Engineer: The target is the putative integrase of prophage CP-933C from Xenorhabdus bovienii, possibly just one domain of it, and the design is a 63-residue minibinder.

Target sequence: MAAELNKLSDKKLKALHGKERNVIEFFADGAGLSAKASKVGGISWVFTYRLDGKKLNRLTIGRYPDMPLKQARETRDKCRNWLSSGKDPKLQFNLAMQESLKPVTVKDSIEYWVMYSIR

Starting design: SKEIERLAEEALNDVVRLGLKPPVFVMLRADNFAEEKRGIQDDEEEAEFLDAFYALRAKRLAQ

Predicted starting complex, target first:
């Protein structure tokens, strides 16, 4: 496990991006971060982790190239910090999302409330 | 599928309407809209959704 961090490179990601394949492939970077390559070559960043040591969880955290490799790694490290503190990264992302959706008008407030209440 | 494409367009419309901005956690919310609405659990369905979402977004940005 000692040599299993930062296995991806910008060169490899450029080769994967837009390349068609018969099946979805996961290319690990390390410490739970993987690039998920779709059949048409779309690249999504996935963080895989466990809570309570039993159930495997998977969280999509971004999209290449909008989120470059360095940022994907920083996000992975943030998720691991949450895990070490006993926090579920998925819940932490949802909390951050709610903060970013603060309404700016009365109309926006109604739409915001309906969006979250219907769920 | 047509249903996944519809969900992707709906998610993009919500992202634009709510002022959600890539990169980072705000875009992750957009990726999760279809999962929360439909319960997408399949790696292939998620990939199809994400491909459709980002393809539509790229098309609109090019206009």
């Amino acid at each position: 496990m000692a040599a299993e961090l930062n296995k991806l490179s910008d060169k490899k990601l450029k080769a994967l991006h837009g390349k068609e394949r018969n099946v979805i492939e996961f290319f690990a970077d390390g410490a739970g971060l993987s690039a998920k390559a779709s059949k048409v070559g779309g690249i999504s960043w996935v963080f895989t982790y466990r809570l309570d040591g039993k159930k495997l969880n998977r969280l999509t955290i971004g999209r290449y190239p909008d989120m470059p490799l360095k940022q994907a790694r920083e996000t992975r490290d943030k998720c691991r910090n949450w895990l070490s503190s006993g926090k579920d990264p998925k819940l932490q992302f949802n909390l951050a999302m709610q903060e970013s959706l603060k309404p700016v008008t009365v109309k926006d407030s109604i739409e915001y409330w309906v969006m979250y209440s219907i769920r | 599928s047509k249903e996944i494409e519809r969900l992707a367009e709906e998610a993009l419309n919500d992202v634009v309407r709510l002022g959600l901005k890539p990169p980072v956690f705000v875009m992750l919310r957009a990726d999760n809209f279809a999962e929360e609405k439909r319960g997408i659990q399949d790696d292939e369905e998620e990939a199809e959704f994400l491909d459709a979402f980002y393809a539509l977004r790229a098309k609109r940005l090019a206009q």

How does it sit?

Analyst: All structures and binding effects here are computed estimates that only experiments could confirm. The binder lays its third helix across the target's strands. Its acidic D43, E44, E46 and D51 form salt bridges with the target's basic K36, K39, R58 and R63. Binder Y54 rests against target R63, binder R57 pairs with target D66, and binder L20 reaches from a loop to target L101.

Engineer: Do the edits L50Y and A62R weaken or strengthen the binder's grip?

Analyst: They strengthen the predicted grip greatly, and this variant becomes the running best. In helix 3, L50 only grazed target S44, T60 and R63, whereas tyrosine's broad ring settles against T60. Position 62 has no lasting contact either way. The pose also shifts: binder V24 meets target I61, binder F25 meets target A96 and S100, and binder E46 loses its hydrogen bond to T60. The added packing may explain the gain, but neither edit can claim it alone.

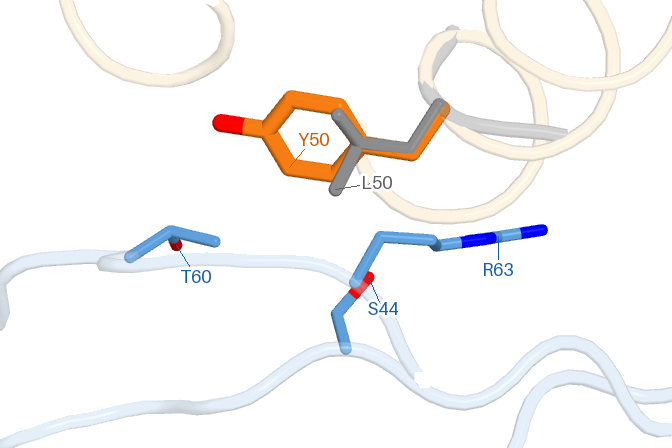
L50Y beside target S44, T60 and R63, with the old side chain gray, the new one orange and target residues blue. The close-ups each come from a single predicted structure, whose polar contacts are dashed; the text follows the consensus of the predictions, so the two can differ.

Engineer: Up, down or flat: how does the P22E, L28I variant affect binding?

Analyst: Up, in the prediction, so both edits join the running best. In helix 2, isoleucine 28 keeps leucine's contacts with target F93 and M97 but trades N94 for L59, a more hydrophobic partner. Loop residue E22 brushes target Q71, and neighboring binder P23 now lies against target D66 and M67. Either the branched side chain or the loss of a rigid proline could improve the fit.

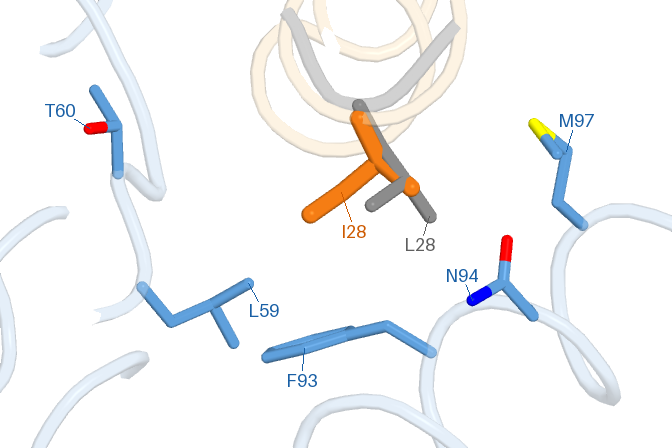
L28I among target L59, T60, F93, N94 and M97.

Engineer: Is the E22Y, F25L, Y54N variant an upgrade or a downgrade?

Analyst: A large predicted downgrade, with no reliable placement on the target. Binder F25 covered target A96, M97 and S100, and binder Y54 leaned on target R63. Replacing both rings with smaller side chains plausibly removes too much packing, though the new bulk near target Q71 could also contribute.

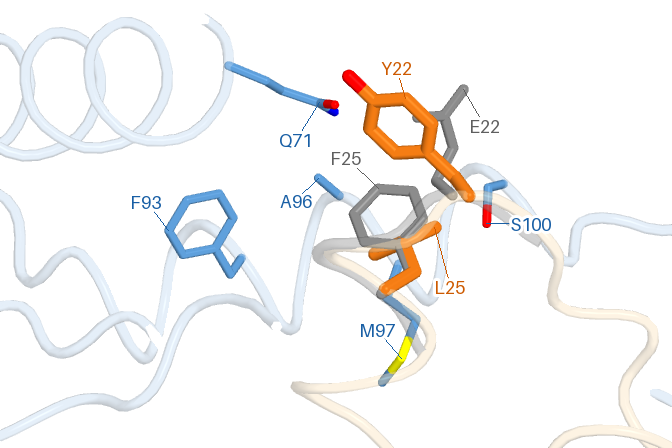
F25L and E22Y overlaid on the earlier pose, near target Q71, F93, A96, M97 and S100.

Engineer: Do V16E and Q41K loosen or tighten the hold?

Analyst: Neither; the predicted hold is essentially unchanged, and the running best stays. Position 16 in helix 1 and position 41 in a loop make no sustained target contact before or after, so the new charges have no evident partner.

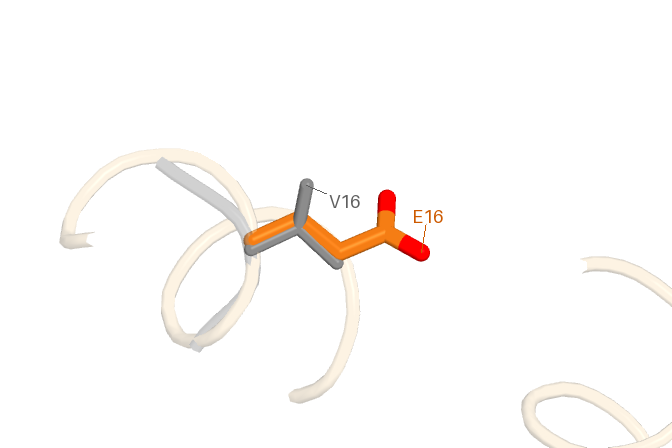
V16E, with no target residue near enough to draw.

Engineer: Up, down or flat for V24L, D51Y and R57H?

Analyst: Sharply down in the model, which finds no convincing pose. Binder D51 hydrogen-bonded to target S38, touched V40 and paired with R63; tyrosine is much larger and lacks its charge. Histidine at 57 is a poor substitute for arginine's long, positive reach to target D66, and leucine at 24 may crowd target I61 and F93. Any of these could be responsible.

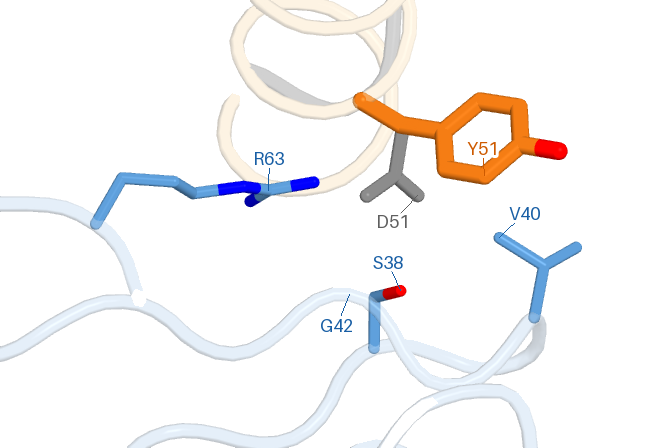
D51Y overlaid on the earlier pose, with target S38, V40, G42 and R63.

Engineer: Are F25I, Y50M and D51S an upgrade or a downgrade?

Analyst: A major predicted downgrade, without a dependable pose. The binder gives up the rings that met target M97 and T60, and serine cannot replace aspartate's salt bridge to target R63. Helices 2 and 3 change together, so the cause stays uncertain.

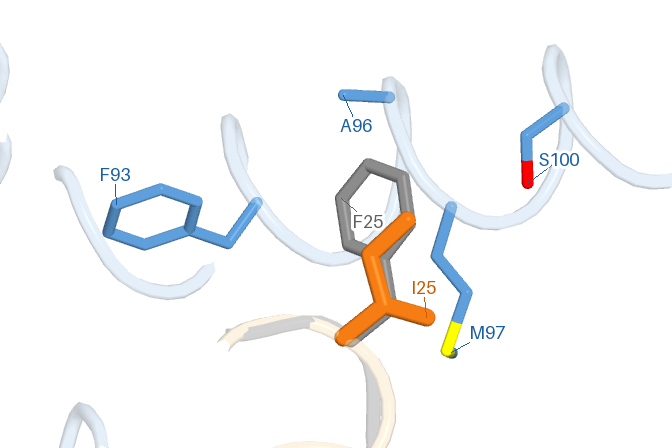
F25I overlaid on the earlier pose, facing target F93, A96, M97 and S100.

Engineer: Do L18A, R29Y and E46I weaken or strengthen the grip?

Analyst: Neither, as modelled, so they are not kept. Alanine 18 skims target L101 as leucine did, and tyrosine 29 takes over arginine's contact with target M97. Isoleucine 46 gives up the salt bridge to target K36, and binder D43 loses its bridge to target R58. Those pairings appear dispensable here, unless another edit compensates.

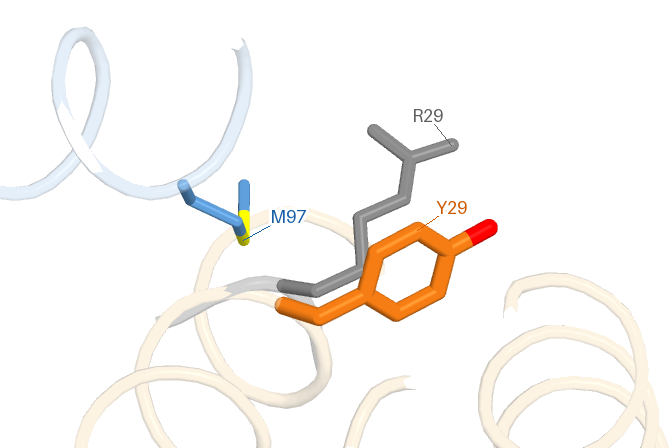
R29Y next to target M97.

Engineer: Does binding go up, down or stay flat with N32Q and E44M?

Analyst: Far down, by prediction, and the binder's placement becomes uncertain. In helix 2, N32 hydrogen-bonded to target N94, a geometry that the longer glutamine may miss. In helix 3, E44 touched target I24 and paired with K39; methionine could supply the packing but not the charge.

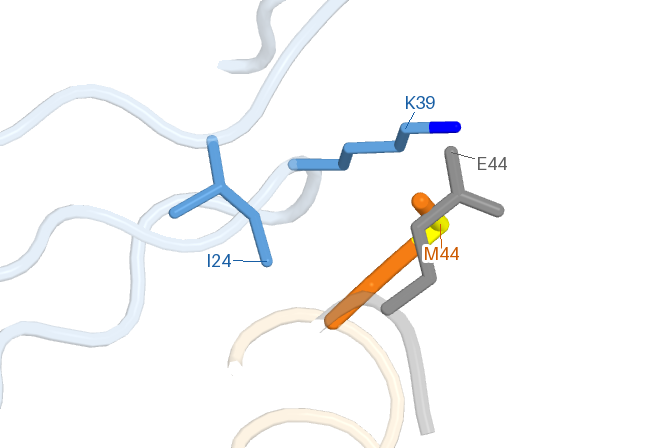
E44M near target I24 and K39.

Engineer: Upgrade or downgrade for P23Y with R29V?

Analyst: A steep predicted downgrade, despite new contacts. Tyrosine 23 keeps proline's partners, target D66 and M67, adds G62 and R63, and hydrogen-bonds to the R63 backbone. Valine 29 still touches target M97, while binder D31 engages target L59, T60 and K90. But binder V24 leaves target I61, and the salt bridges from binder D43 to K36 and binder R57 to D66 disappear. The large ring may disturb the established fit.

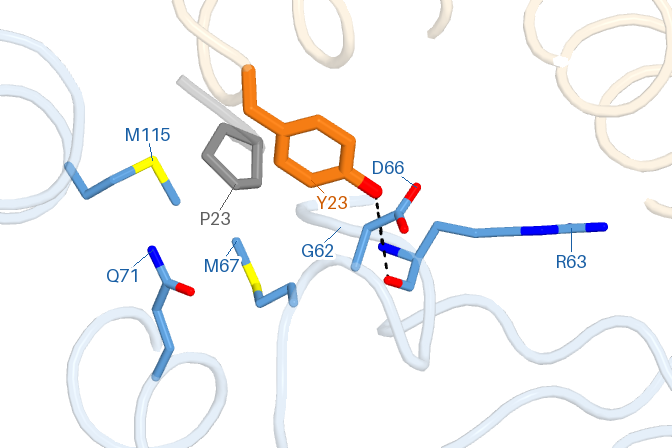
P23Y with target G62, R63, D66, M67, Q71 and M115.

Engineer: What do E22K, P23Q and Y54L do to the grip?

Analyst: They weaken the predicted grip severely, leaving no trustworthy pose. Lysine reverses the charge near target Q71, glutamine replaces the compact proline against target D66 and M67, and leucine removes the aromatic face beside target R63. Proline suits the start of a helix, so its loss might also unsettle the binder's helix 2.

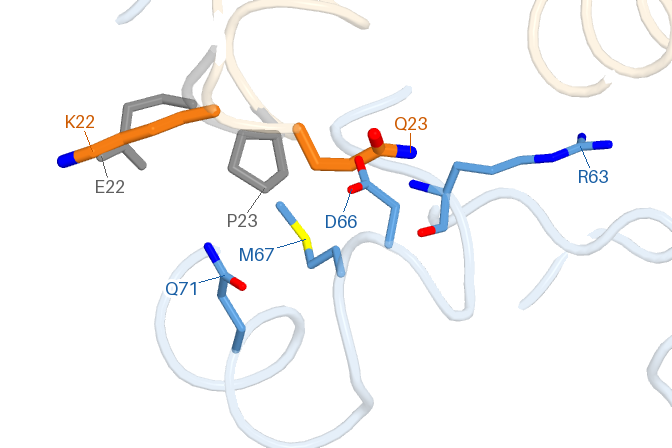
P23Q and E22K overlaid on the earlier pose, near target R63, D66, M67 and Q71.

Engineer: Up, down or flat with E22P and A47I?

Analyst: Down a long way in the calculation, with no well-defined placement. Binder A47 sat close against target I24 and S38, where isoleucine may simply not fit. Proline was at 22 in earlier designs that did have a pose, which casts more suspicion on A47I without isolating it.

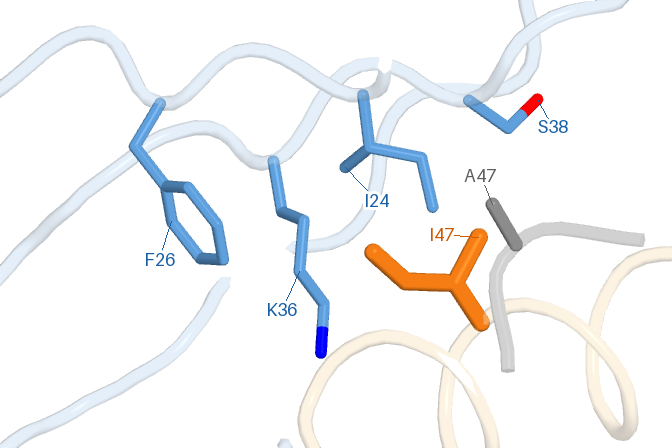
A47I facing target I24, F26, K36 and S38.

Engineer: Is the E22D, F25I, E44Q variant an upgrade or a downgrade?

Analyst: A large downgrade in predicted binding. Aspartate 22 loses the light touch on target Q71. Isoleucine 25 keeps target A96 and M97 but exchanges S100 for F93. Glutamine 44 stays against target K39, without the salt bridge or the contact with target I24. Binder P23 also leaves target D66 and M67, and binder D51 leaves V40, suggesting a loosening across the interface.

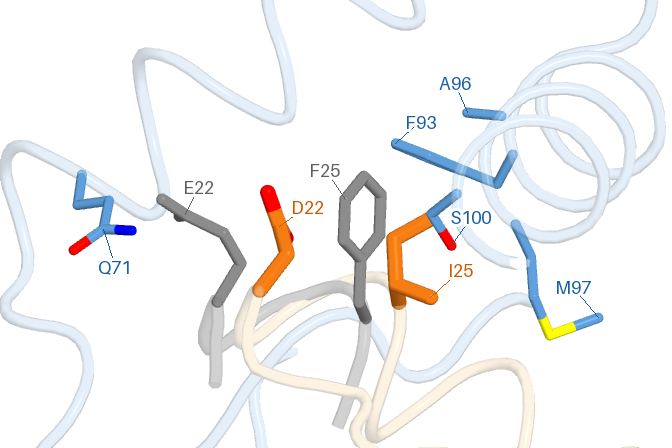
F25I and E22D with target Q71, F93, A96, M97 and S100.

Engineer: Do E46Q and Y50F strengthen or weaken the hold?

Analyst: The computed hold is about the same, and the running best stands. Glutamine 46 replaces the salt bridge to target K36 with a hydrogen bond, phenylalanine 50 still rests on target T60, and binder E35 gains a bridge to target K90. Neither the charge at 46 nor the hydroxyl at 50 seems essential.

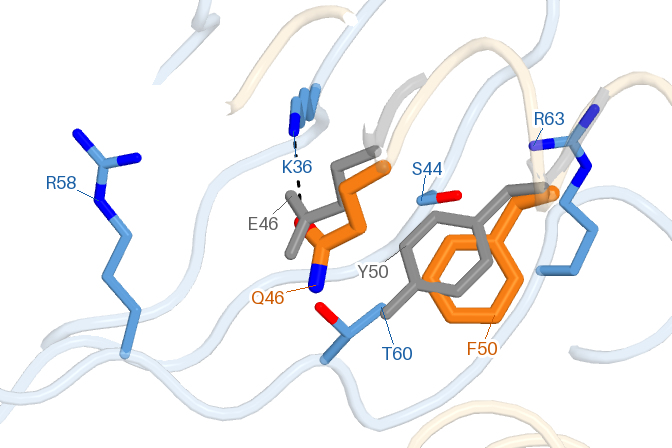
Y50F and E46Q with target K36, S44, R58, T60 and R63.

Engineer: Up, down or flat for the V24M, R57H variant?

Analyst: Markedly down, as predicted binding goes. Methionine 24 keeps target F93 but reaches T75 instead of I61, and histidine 57 loses the salt bridge to target D66. Binder P23 comes away from D66 and M67, although binder D43 gains target F26. Both edits act near the same target loop and may together pull the binder off it.

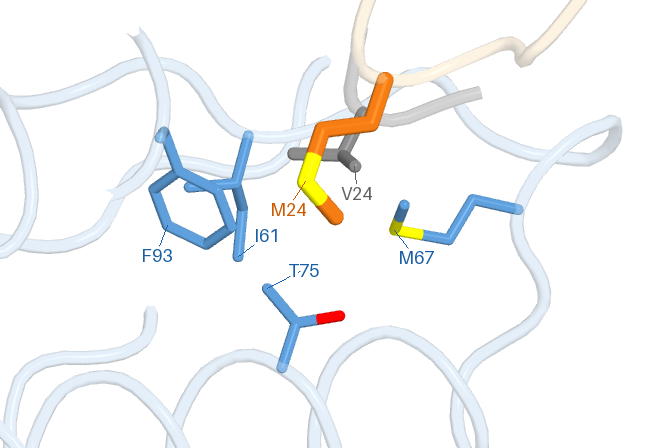
V24M among target I61, M67, T75 and F93.

Engineer: Are M27A and Y50L an upgrade or a downgrade?

Analyst: Neither; a sideways move in the prediction, and not carried forward. Alanine 27 keeps target I61 and G62 but lets go of T60. Leucine 50 returns to glancing contacts with target S44, T60 and R63. Binder E46 regains its hydrogen bond to T60 and binder E35 pairs with target K90, perhaps compensating. This cautions against crediting the earlier gain to the ring at 50 alone.

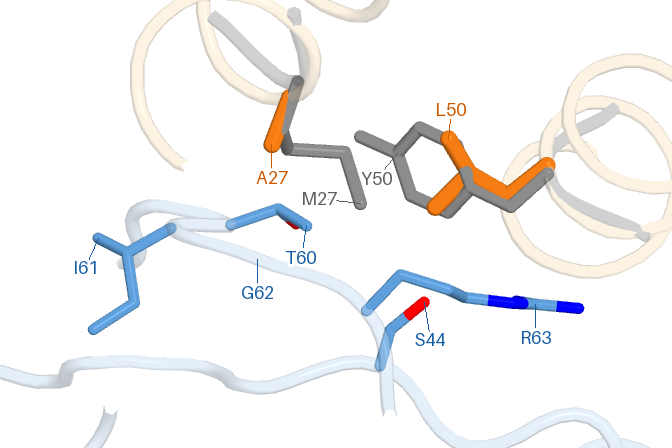
M27A and Y50L with target S44, T60, I61, G62 and R63.

Engineer: Do N32D and D51E weaken or strengthen the grip?

Analyst: They weaken the modelled grip drastically, and no credible pose emerges. Aspartate puts a charge where binder N32 hydrogen-bonded to target N94. Glutamate keeps the charge at 51 but adds a carbon, perhaps overshooting target S38 and R63. Substitutions that look conservative can still upset closely fitted polar contacts.

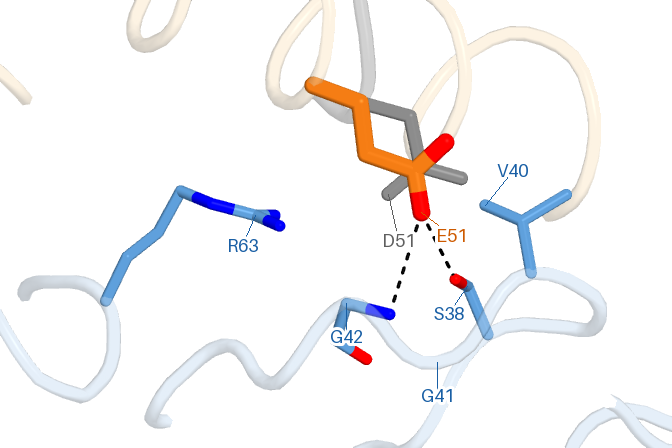
D51E with target S38, V40, G41, G42 and R63.

Engineer: Up, down or flat with V16E, D31T and E46Q?

Analyst: Up, according to the prediction, and this variant becomes the running best. Glutamine 46 again hydrogen-bonds to target K36 in place of the salt bridge, while positions 16 and 31 have no persistent contact before or after. The contacts do not explain the gain. V16E and E46Q each appeared in flat variants, which points tentatively to D31T in helix 2, or to the combination.

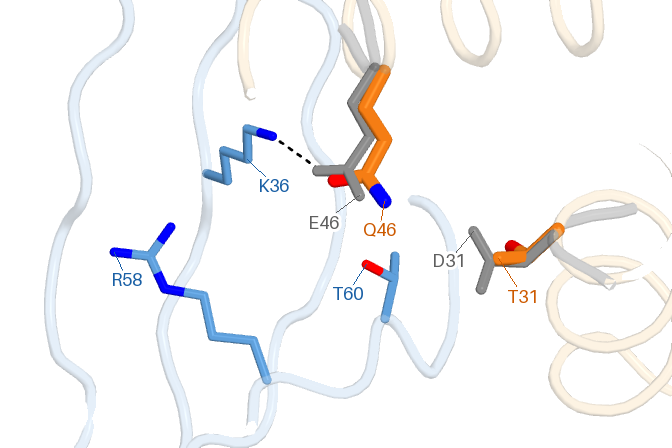
E46Q and D31T with target K36, R58 and T60.

Engineer: Is F25L with Y50F an upgrade or a downgrade?

Analyst: A predicted downgrade, so the running best holds. Leucine 25 retains target M97 but loses A96 and S100. Phenylalanine 50 stays against target T60, and binder E35 gains a bridge to target K90. Since Y50F was tolerated earlier, the smaller side chain at 25 is the likelier cause.

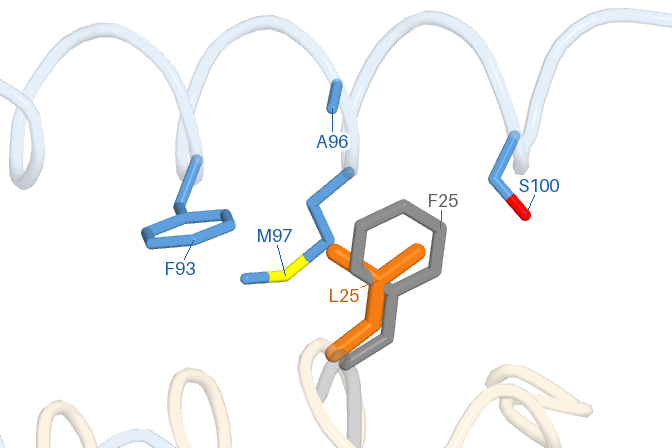
F25L beside target F93, A96, M97 and S100.

Engineer: Which design comes out best overall?

Analyst: The one carrying V16E, P22E, L28I, D31T, E46Q, L50Y and A62R. Its predicted binding is far better than the starting design's, and its interface is modelled with confidence.

Final design: SKEIERLAEEALNDVERLGLKEPVFVMIRATNFAEEKRGIQDDEEQAEFYDAFYALRAKRLRQ

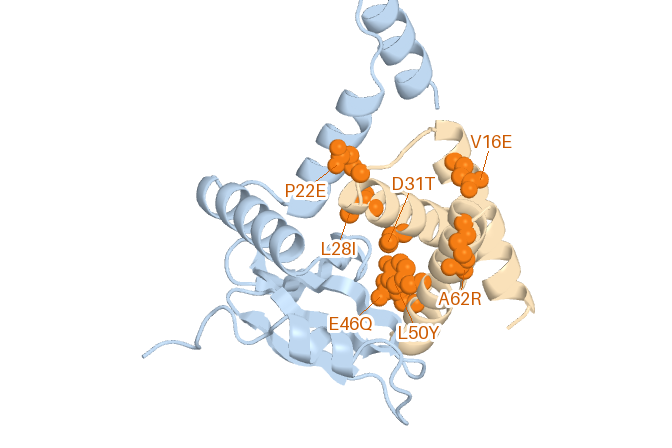
The final complex, with the target pale blue, the binder pale orange and side chains that differ from the start as orange spheres.

Engineer: What does this target want from a binder?

Analyst: The predictions favor a hydrophobic face on helix 2 and a charged face on helix 3. On the first, they favor compact P23 against target D66 and M67, V24 against I61 and F93, aromatic F25 across A96, M97 and S100, and I28 against L59 and F93. Binder N32 adds a neutral amide for target N94.

On the second, they favor acidic D43 for target K36 and R58, E44 for K39, and short D51 for S38 and R63. Binder A47 stays small against target I24, aromatic Y54 lies against R63, and positive R57 reaches D66. Binder positions 27, 29, 46 and 50 appear more tolerant.

The changes to avoid are extra bulk at binder positions 23, 24 and 47, loss of the rings at 25 and 54, loss of charge at 44, 51 and 57, and even near matches at 32 and 51. Because the edits came in groups, each warning is an inference, with the case for keeping F25 the best supported.